# Nanobody design against a DUF190 domain-containing protein

The target is a DUF190 domain-containing protein from Methanococcales.

Target sequence: MKKISAKLLRIYLKEEDKYGKELLINSIIKTLKSNGIAGATVFKGYCGYGTRGFSRIDILRLSMNLPAVIECIDYEEKLNDIMPKLVEMVSENGLITVQDIEVFKELKK

Starting nanobody, numbered sequentially along the chain: QVQLQESGGGLVQAGGSLRLSCAASGSDVSKATTTWYRQAPGKQREWVATMLTKGRLLYASSVEGRFTLSRDNAKNTVYLQMNSLKPEDTAVYYCNLFRYLDDYWGQGTQVTVSS

Computed backbone of the complex, before any changes:
């Protein structure tokens, strides 16, 4: 096992956000995969708030646009290469964060 | 059918300037994200600069202050003005046009900066 420096990317958005005709989440996952990102995980939020107001699952489920987070880990070079596409897709509807991390495993480069 | 044609590359001395052009047909540059990438021999492709559809301009830290994006809608062309060029800017420069999951790439234009 080796200790490897990498980046943790998180994309904060909502489940029903769109990119063109498709769900934004699906479009982002396709973009990450087609650009060789090793993997991604989608976490669904219970509730949250932001510039577009408050949302919650436990009150009413109809037409609710709940928070979600797409998370992936990869090398800086690969993430930087796709960052312009991700920024365009997320636009003003969400937030992208990048953190420095150390990984105790070998990532495919 | 979308086609991109890069031009404006060449040989220039350090400290000099070049203007790259990315002329598009089959798609409107004002409604797409246009990105310049570069690749030097033996290195991975590197992001350089991006013009977002809403007009926001983004630059890699290595070129900020030296490179400037602009657009001519009448010619359907995006420009990369490169000033204060350094030998480390030597690369093939590629134009990418991105809209709704569609990627289009030009064939690239060589920029060589001599010391």
């Amino acid at each position: 096992m080796k200790k490897i420096s990498a980046k943790l990317l998180r994309i904060y958005l909502k489940e029903e956000d769109k990119y063109g005709k498709e769900l934004l989440i699906n479009s982002i996952i396709k973009t990450l995969k087609s650009n060789g990102i090793a993997g991604a995980t989608v976490f669904k939020g219970y509730c949250g708030y932001g510039t577009r107001g408050f949302s919650r699952i436990d009150i009413l489920r109809l037409s609710m646009n709940l928070p979600a987070v797409i998370e992936c880990i990869d090398y800086e070079e690969k993430l930087n290469d796709i960052m312009p596409k991700l920024v365009e897709m997320v636009s003003e509807n969400g937030l992208i964060t990048v953190q420095d991390i150390e990984v105790f495993k070998e990532l495919k480069k | 059918q979308v086609q991109l044609q890069e031009s404006g590359g060449g040989l220039v001395q350090a400290g000099g300037s070049l203007r790259l052009s990315c002329a598009a047909s089959g798609s409107d540059v004002s409604k797409a994200t246009t990105t310049w990438y570069r690749q030097a021999p033996g290195k991975q492709r590197e992001w350089v600069a991006t013009m977002l559809t809403k007009g926001r301009l983004l630059y890699a830290s290595s070129v900020e202050g030296r490179f400037t994006l602009s657009r001519d809608n009448a010619k359907n062309t995006v420009y990369l003005q490169m000033n204060s060029l350094k030998p480390e800017d030597t690369a093939v420069y590629y134009c990418n046009l991105f809209r709704y999951l569609d990627d289009y790439w030009g064939q690239g234009t060589q920029v060589t900066v001599s010391s």

Every structure and outcome here is a computational prediction, and none is a laboratory measurement.

## 1. K54H/D103R

The model predicts impaired binding for K54H/D103R, so the starting design remains the current lead. Binder D103, in CDR3, forms a salt bridge with target K85, while binder K54, in CDR2, only grazes target S91 and E92. The variant has no reliable pose. Arginine plausibly turns the attraction to K85 into repulsion, though the two mutations are not tested separately.

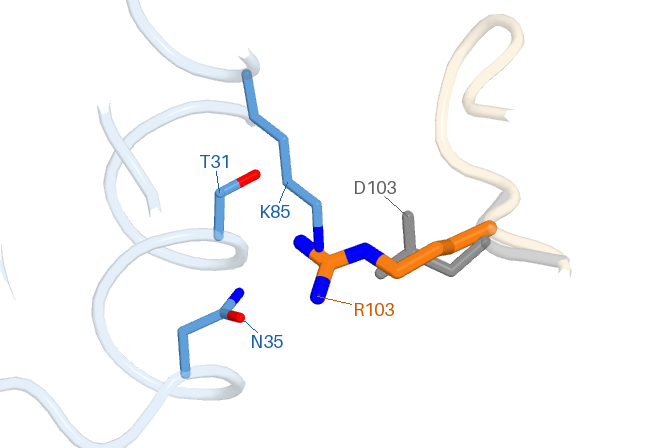
D103R overlaid on the earlier pose, with the old side chain gray, the new one orange, and target T31, N35 and K85 blue. The close-ups each come from a single predicted structure, whose polar contacts are dashed; some don't hold up in repeat predictions, and the text doesn't count them.

## 2. T33R

Predicted affinity for the T33R variant goes down. Binder T33, in CDR1, rests against target E88 and hydrogen-bonds to it; with arginine there, the model cannot place the nanobody with confidence. A positive charge beside a glutamate looks attractive, but arginine is probably too long for a spot that a short hydroxyl side chain already serves.

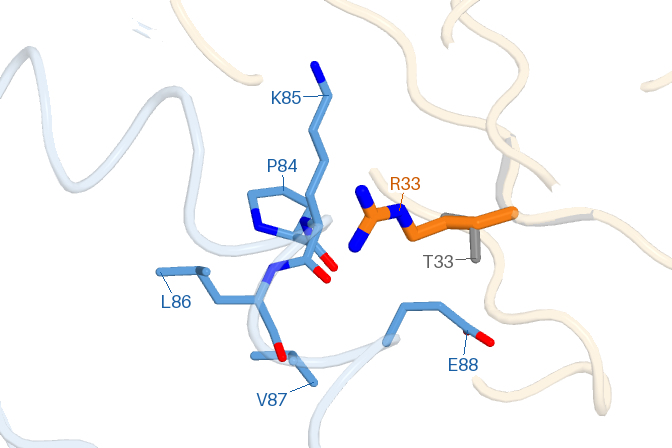
T33R overlaid on the earlier pose, with target residues P84 through E88.

## 3. T35F/Y100S

Binding-wise, the T35F/Y100S variant is predicted to be impaired. In the current lead, binder T35 in CDR1 just brushes target P84, and binder Y100 in CDR3 lies against target Y19 and makes a backbone hydrogen bond to it. No dependable complex emerges for the variant. Phenylalanine may crowd P84, serine may give up useful ring packing, or both.

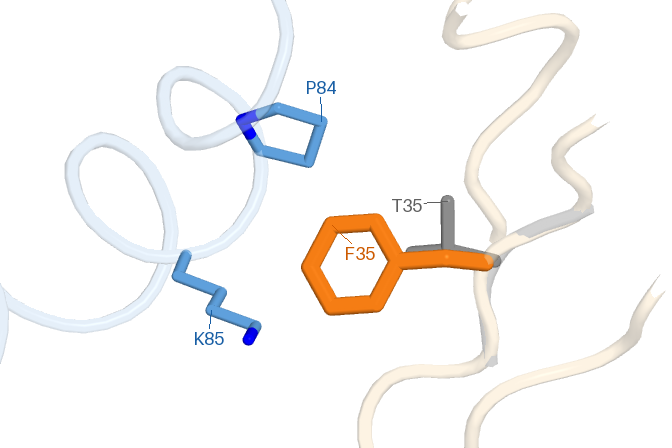
T35F overlaid on the earlier pose, with target P84 and K85.

## 4. L52I

In silico, the L52I variant's affinity declines relative to the current lead. Binder L52, in CDR2, sits against target V87 and E88, and the pose becomes uncertain with isoleucine. The two side chains match in size and are similarly hydrophobic, so shape is the likely issue: isoleucine branches closer to the backbone.

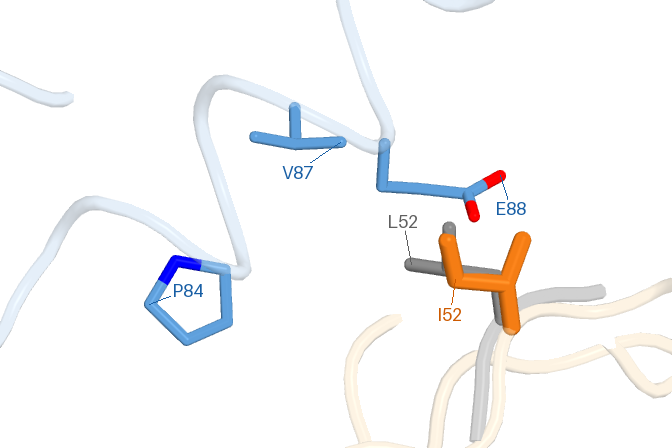
L52I overlaid on the earlier pose, with target P84, V87 and E88.

## 5. T53S/F98W

For the modelled complex, T53S/F98W is an affinity-enhancing change, and this design becomes the current lead. In CDR3, binder F98 contacts target K85 and M89; the larger tryptophan keeps both and also reaches E88. In CDR2, binder S53 retains threonine's backbone and side-chain hydrogen bonds to E88 but loses its packing there. The broader ring is a plausible source of the gain, although neither mutation is isolated.

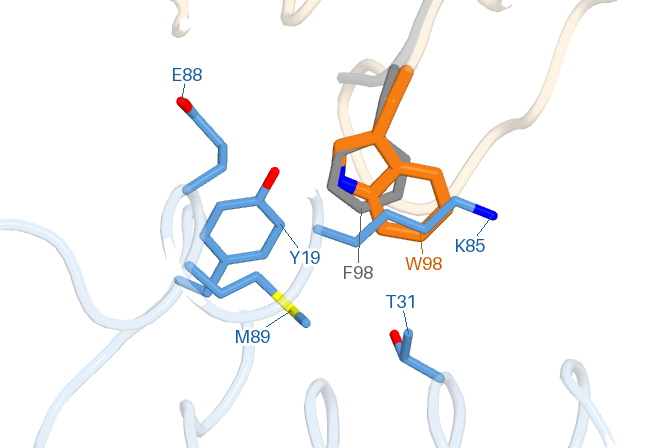
F98W with target Y19, T31, K85, E88 and M89.

## 6. W98Y

The computed read on W98Y is a probable large loss in affinity. Binder W98 spans target K85, E88 and M89, whereas the tyrosine variant finds no convincing pose. An aromatic ring alone is apparently not enough. Tyrosine offers less surface and may push its hydroxyl into a patch better suited to nonpolar contact.

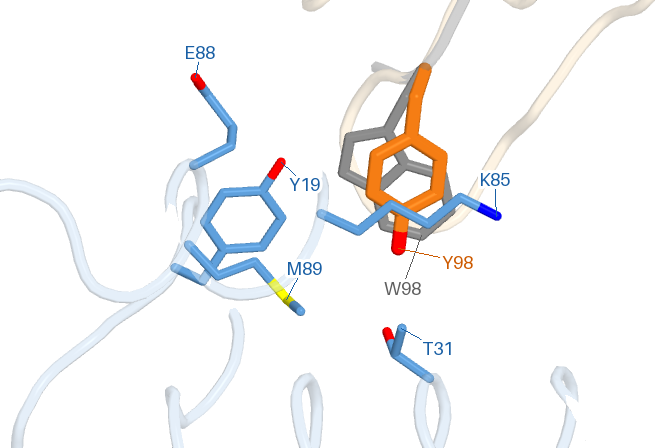
W98Y overlaid on the earlier pose, with target Y19, T31, K85, E88 and M89.

## 7. T50N/L52F

The model predicts severely impaired binding for T50N/L52F. These CDR2 positions cover adjoining target residues, binder T50 meeting P84 and binder L52 meeting V87 and E88. After the mutations, the nanobody's placement is unreliable. Asparagine may be too polar for the proline ring and phenylalanine too bulky for leucine's place, but the loss cannot be assigned to either alone.

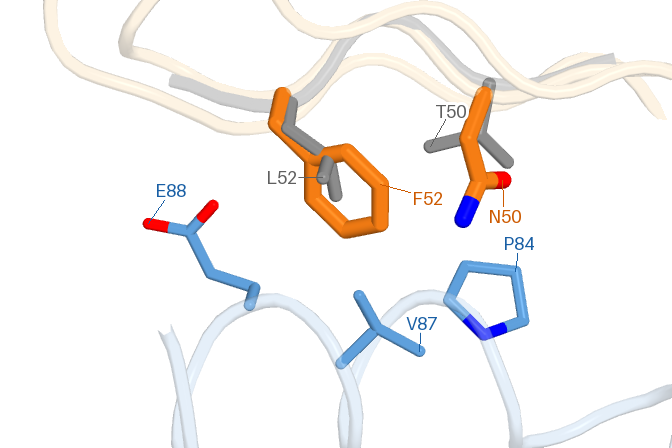
T50N/L52F overlaid on the earlier pose, with target P84, V87 and E88.

## 8. W98H/D103T

Predicted affinity for the W98H/D103T variant drops sharply. Both binder residues engage target K85 in the current lead, W98 through packing and D103 through a salt bridge. Histidine is smaller and more polar than tryptophan, and threonine has no charge, so both interactions probably suffer. The variant's pose is too uncertain to confirm this.

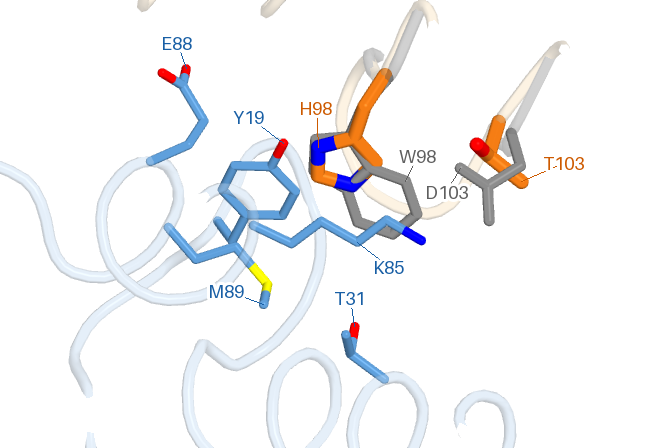
W98H/D103T overlaid on the earlier pose, with target Y19, T31, K85, E88 and M89.

## 9. L101T

In predicted binding, the L101T variant is essentially unchanged, and the current lead stays. Binder L101, in CDR3, leans on target Y19 in the lead, while threonine only skims target T31. A salt bridge between binder K54 and target E92 also disappears. Neither that bridge nor the leucine's packing seems to contribute much.

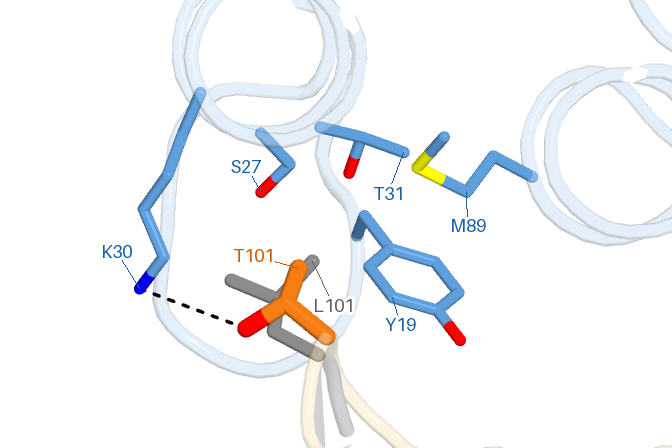
L101T with target Y19, S27, K30, T31 and M89.

## 10. N96L

In silico, the N96L variant's affinity falls far below that of the current lead. Binder N96, at the base of CDR3, has only marginal contact with target K85, yet the leucine variant has no trustworthy pose. The contacts do not explain so large a loss. One possibility is that asparagine supports the shape of the loop.

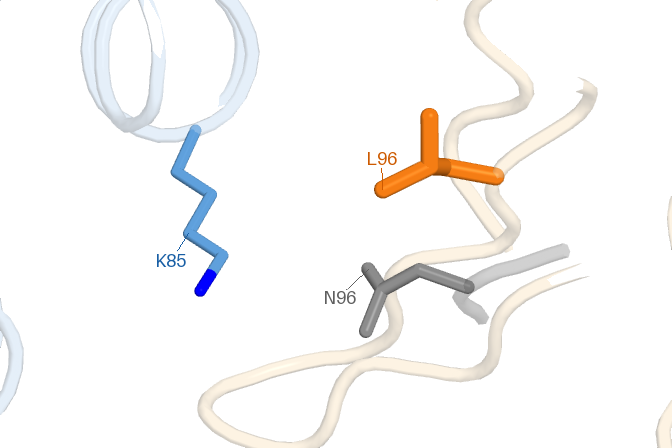
N96L with target K85.

## 11. L101P

For the modelled complex, L101P is a strongly affinity-enhancing change, and it is carried into the current lead. Binder position 101 gives up its packing against target Y19, and proline makes no lasting target contact. The bridge from binder K54 to target E92 is lost too. However, the neighboring binder Y100 gains a hydrogen bond to target E22 and packing against S27.

Since threonine at 101 is neutral, simply removing leucine is unlikely to explain the gain. Proline restricts the backbone and probably holds CDR3 in a shape that presents Y100 better.

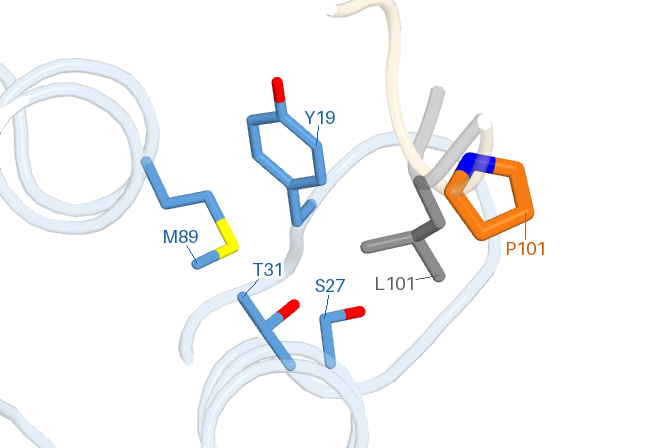
L101P with target Y19, S27, T31 and M89.

## 12. T50L

The computed read on T50L is a probable gain in affinity, making this design the current lead. Like threonine, binder L50 contacts target P84, but it offers the proline ring a larger, wholly nonpolar side chain. Binder T35 now also rests on P84, and framework W47 gains packing and a backbone hydrogen bond with target N80. Leucine appears to help this whole face seat more snugly.

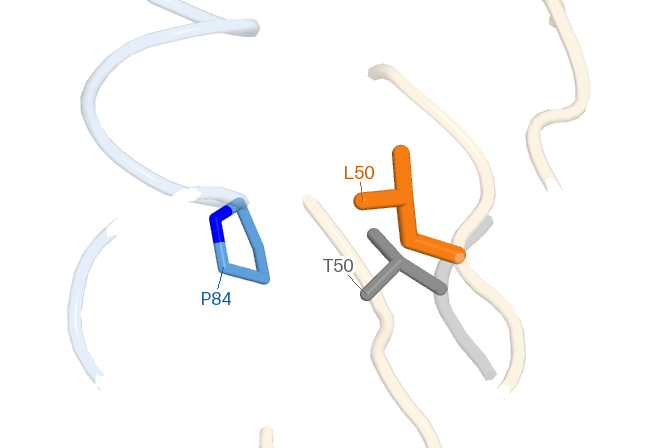
T50L with target P84.

## 13. S53K

The model predicts essentially unaltered binding for S53K, so serine stays. Binder S53 hydrogen-bonds to target E88 through both backbone and side chain. Lysine keeps the backbone bond and replaces the other with packing. Despite the opposite charges, no salt bridge appears, and the exchange seems roughly even.

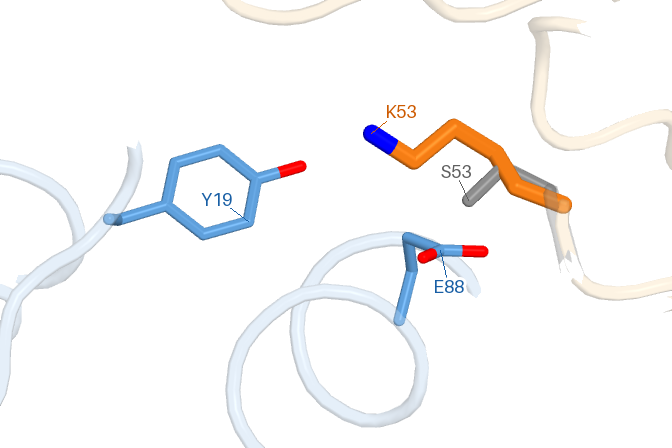
S53K with target Y19 and E88.

## 14. S53V

Predicted affinity for the S53V variant stays about the same, and the mutation is not kept. Binder V53 also loses the hydroxyl's hydrogen bond, lies against target E88 and preserves the backbone bond. With polar, charged and nonpolar residues performing alike, the backbone probably supplies the important contact here.

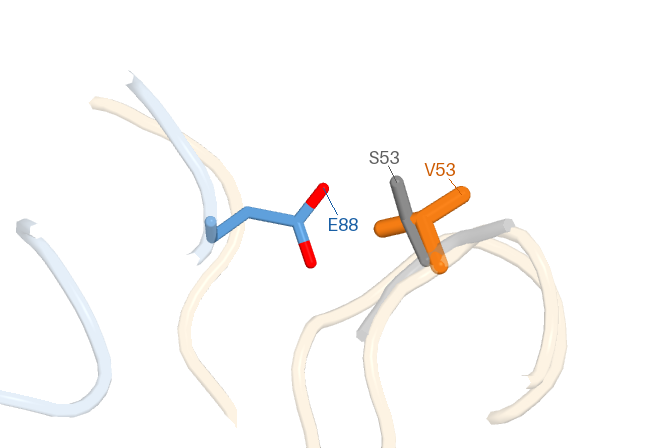
S53V with target E88.

## 15. W98M

Binding-wise, the W98M variant is predicted to be impaired. Binder M98 still touches target K85 and E88 but loses tryptophan's contact with M89. Binder Y100 picks up packing against M89, and binder D103 against K85, without making up the difference. A flexible chain probably covers this patch less well than a broad, rigid ring.

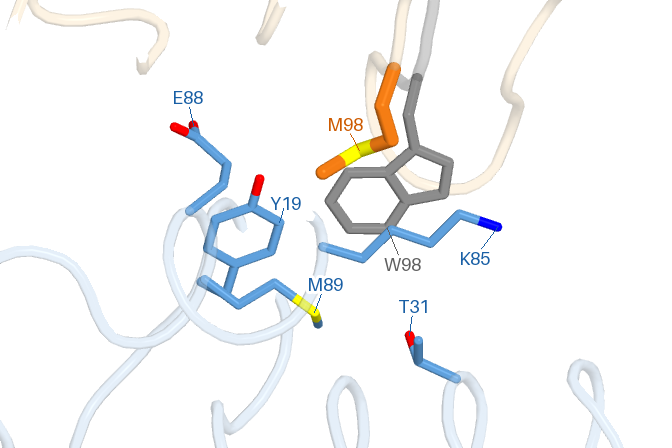
W98M with target Y19, T31, K85, E88 and M89.

## 16. D103P

In silico, the D103P variant's affinity declines steeply relative to the current lead. The salt bridge from binder D103 to target K85 is gone, and proline sits against target N35 instead. Binder W98 gains contacts with target T31 and N35, and binder Y37 a hydrogen bond to the backbone of N80. Meanwhile, binder Q44 loses target E77 and binder W47 loses N80. The missing charge, proline's backbone constraint, or both may shift the nanobody into a poorer fit.

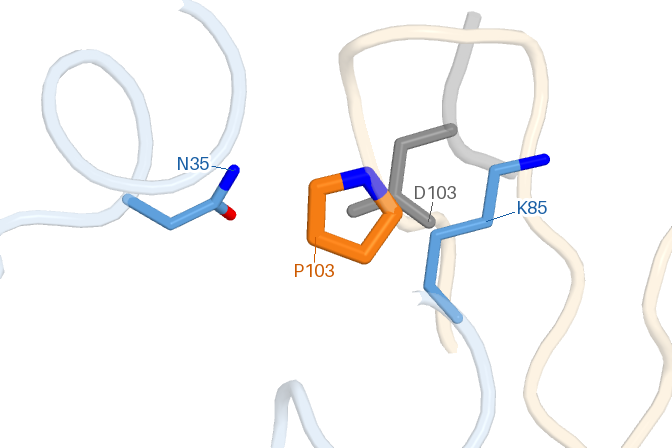
D103P with target N35 and K85.

## Final design

The best design overall carries T50L/T53S/F98W/L101P, from designs 5, 11 and 12. It is predicted to bind far better than the starting nanobody, and its interface is modelled with confidence.

Final sequence: QVQLQESGGGLVQAGGSLRLSCAASGSDVSKATTTWYRQAPGKQREWVALMLSKGRLLYASSVEGRFTLSRDNAKNTVYLQMNSLKPEDTAVYYCNLWRYPDDYWGQGTQVTVSS

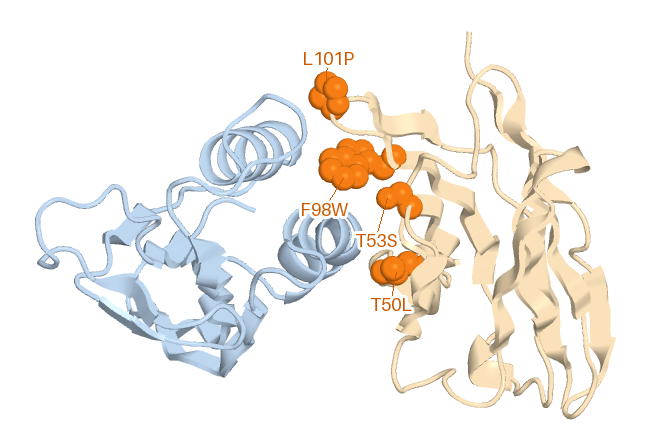
The whole final complex, with the target pale blue, the binder pale orange and the side chains that differ from the start as orange spheres.

## What this target wants from a binder

The predictions favor a binder that covers the target's helical stretch from E77 to M89 with well-fitted nonpolar side chains. Binder W98 spans target K85, E88 and M89. Binder L50, W47 and T35 gather around target P84, while binder L52 and L58 cover target V87.

Polar contacts surround this packing. Binder D103 pairs with target K85, and binder T33 and S53 hydrogen-bond to target E88, although position 53 also accepts lysine or valine. The framework takes part too, with R45 and Y37 engaging target D81, W47 meeting N80 and Q44 meeting E77; none of these four is varied. In CDR3, proline is favored at 101, apparently because it helps binder Y100 lie across target Y19, E22 and S27.

On the binder, the predictions argue against tyrosine or methionine in place of W98, arginine at 33, isoleucine at 52 and leucine at 96. Every design that removes the acidic side chain at 103 also fares worse. Phenylalanine at 35 or 52, asparagine at 50, histidine at 54 or 98 and serine at 100 appear only in losing pairs of mutations, so the case against each is less certain.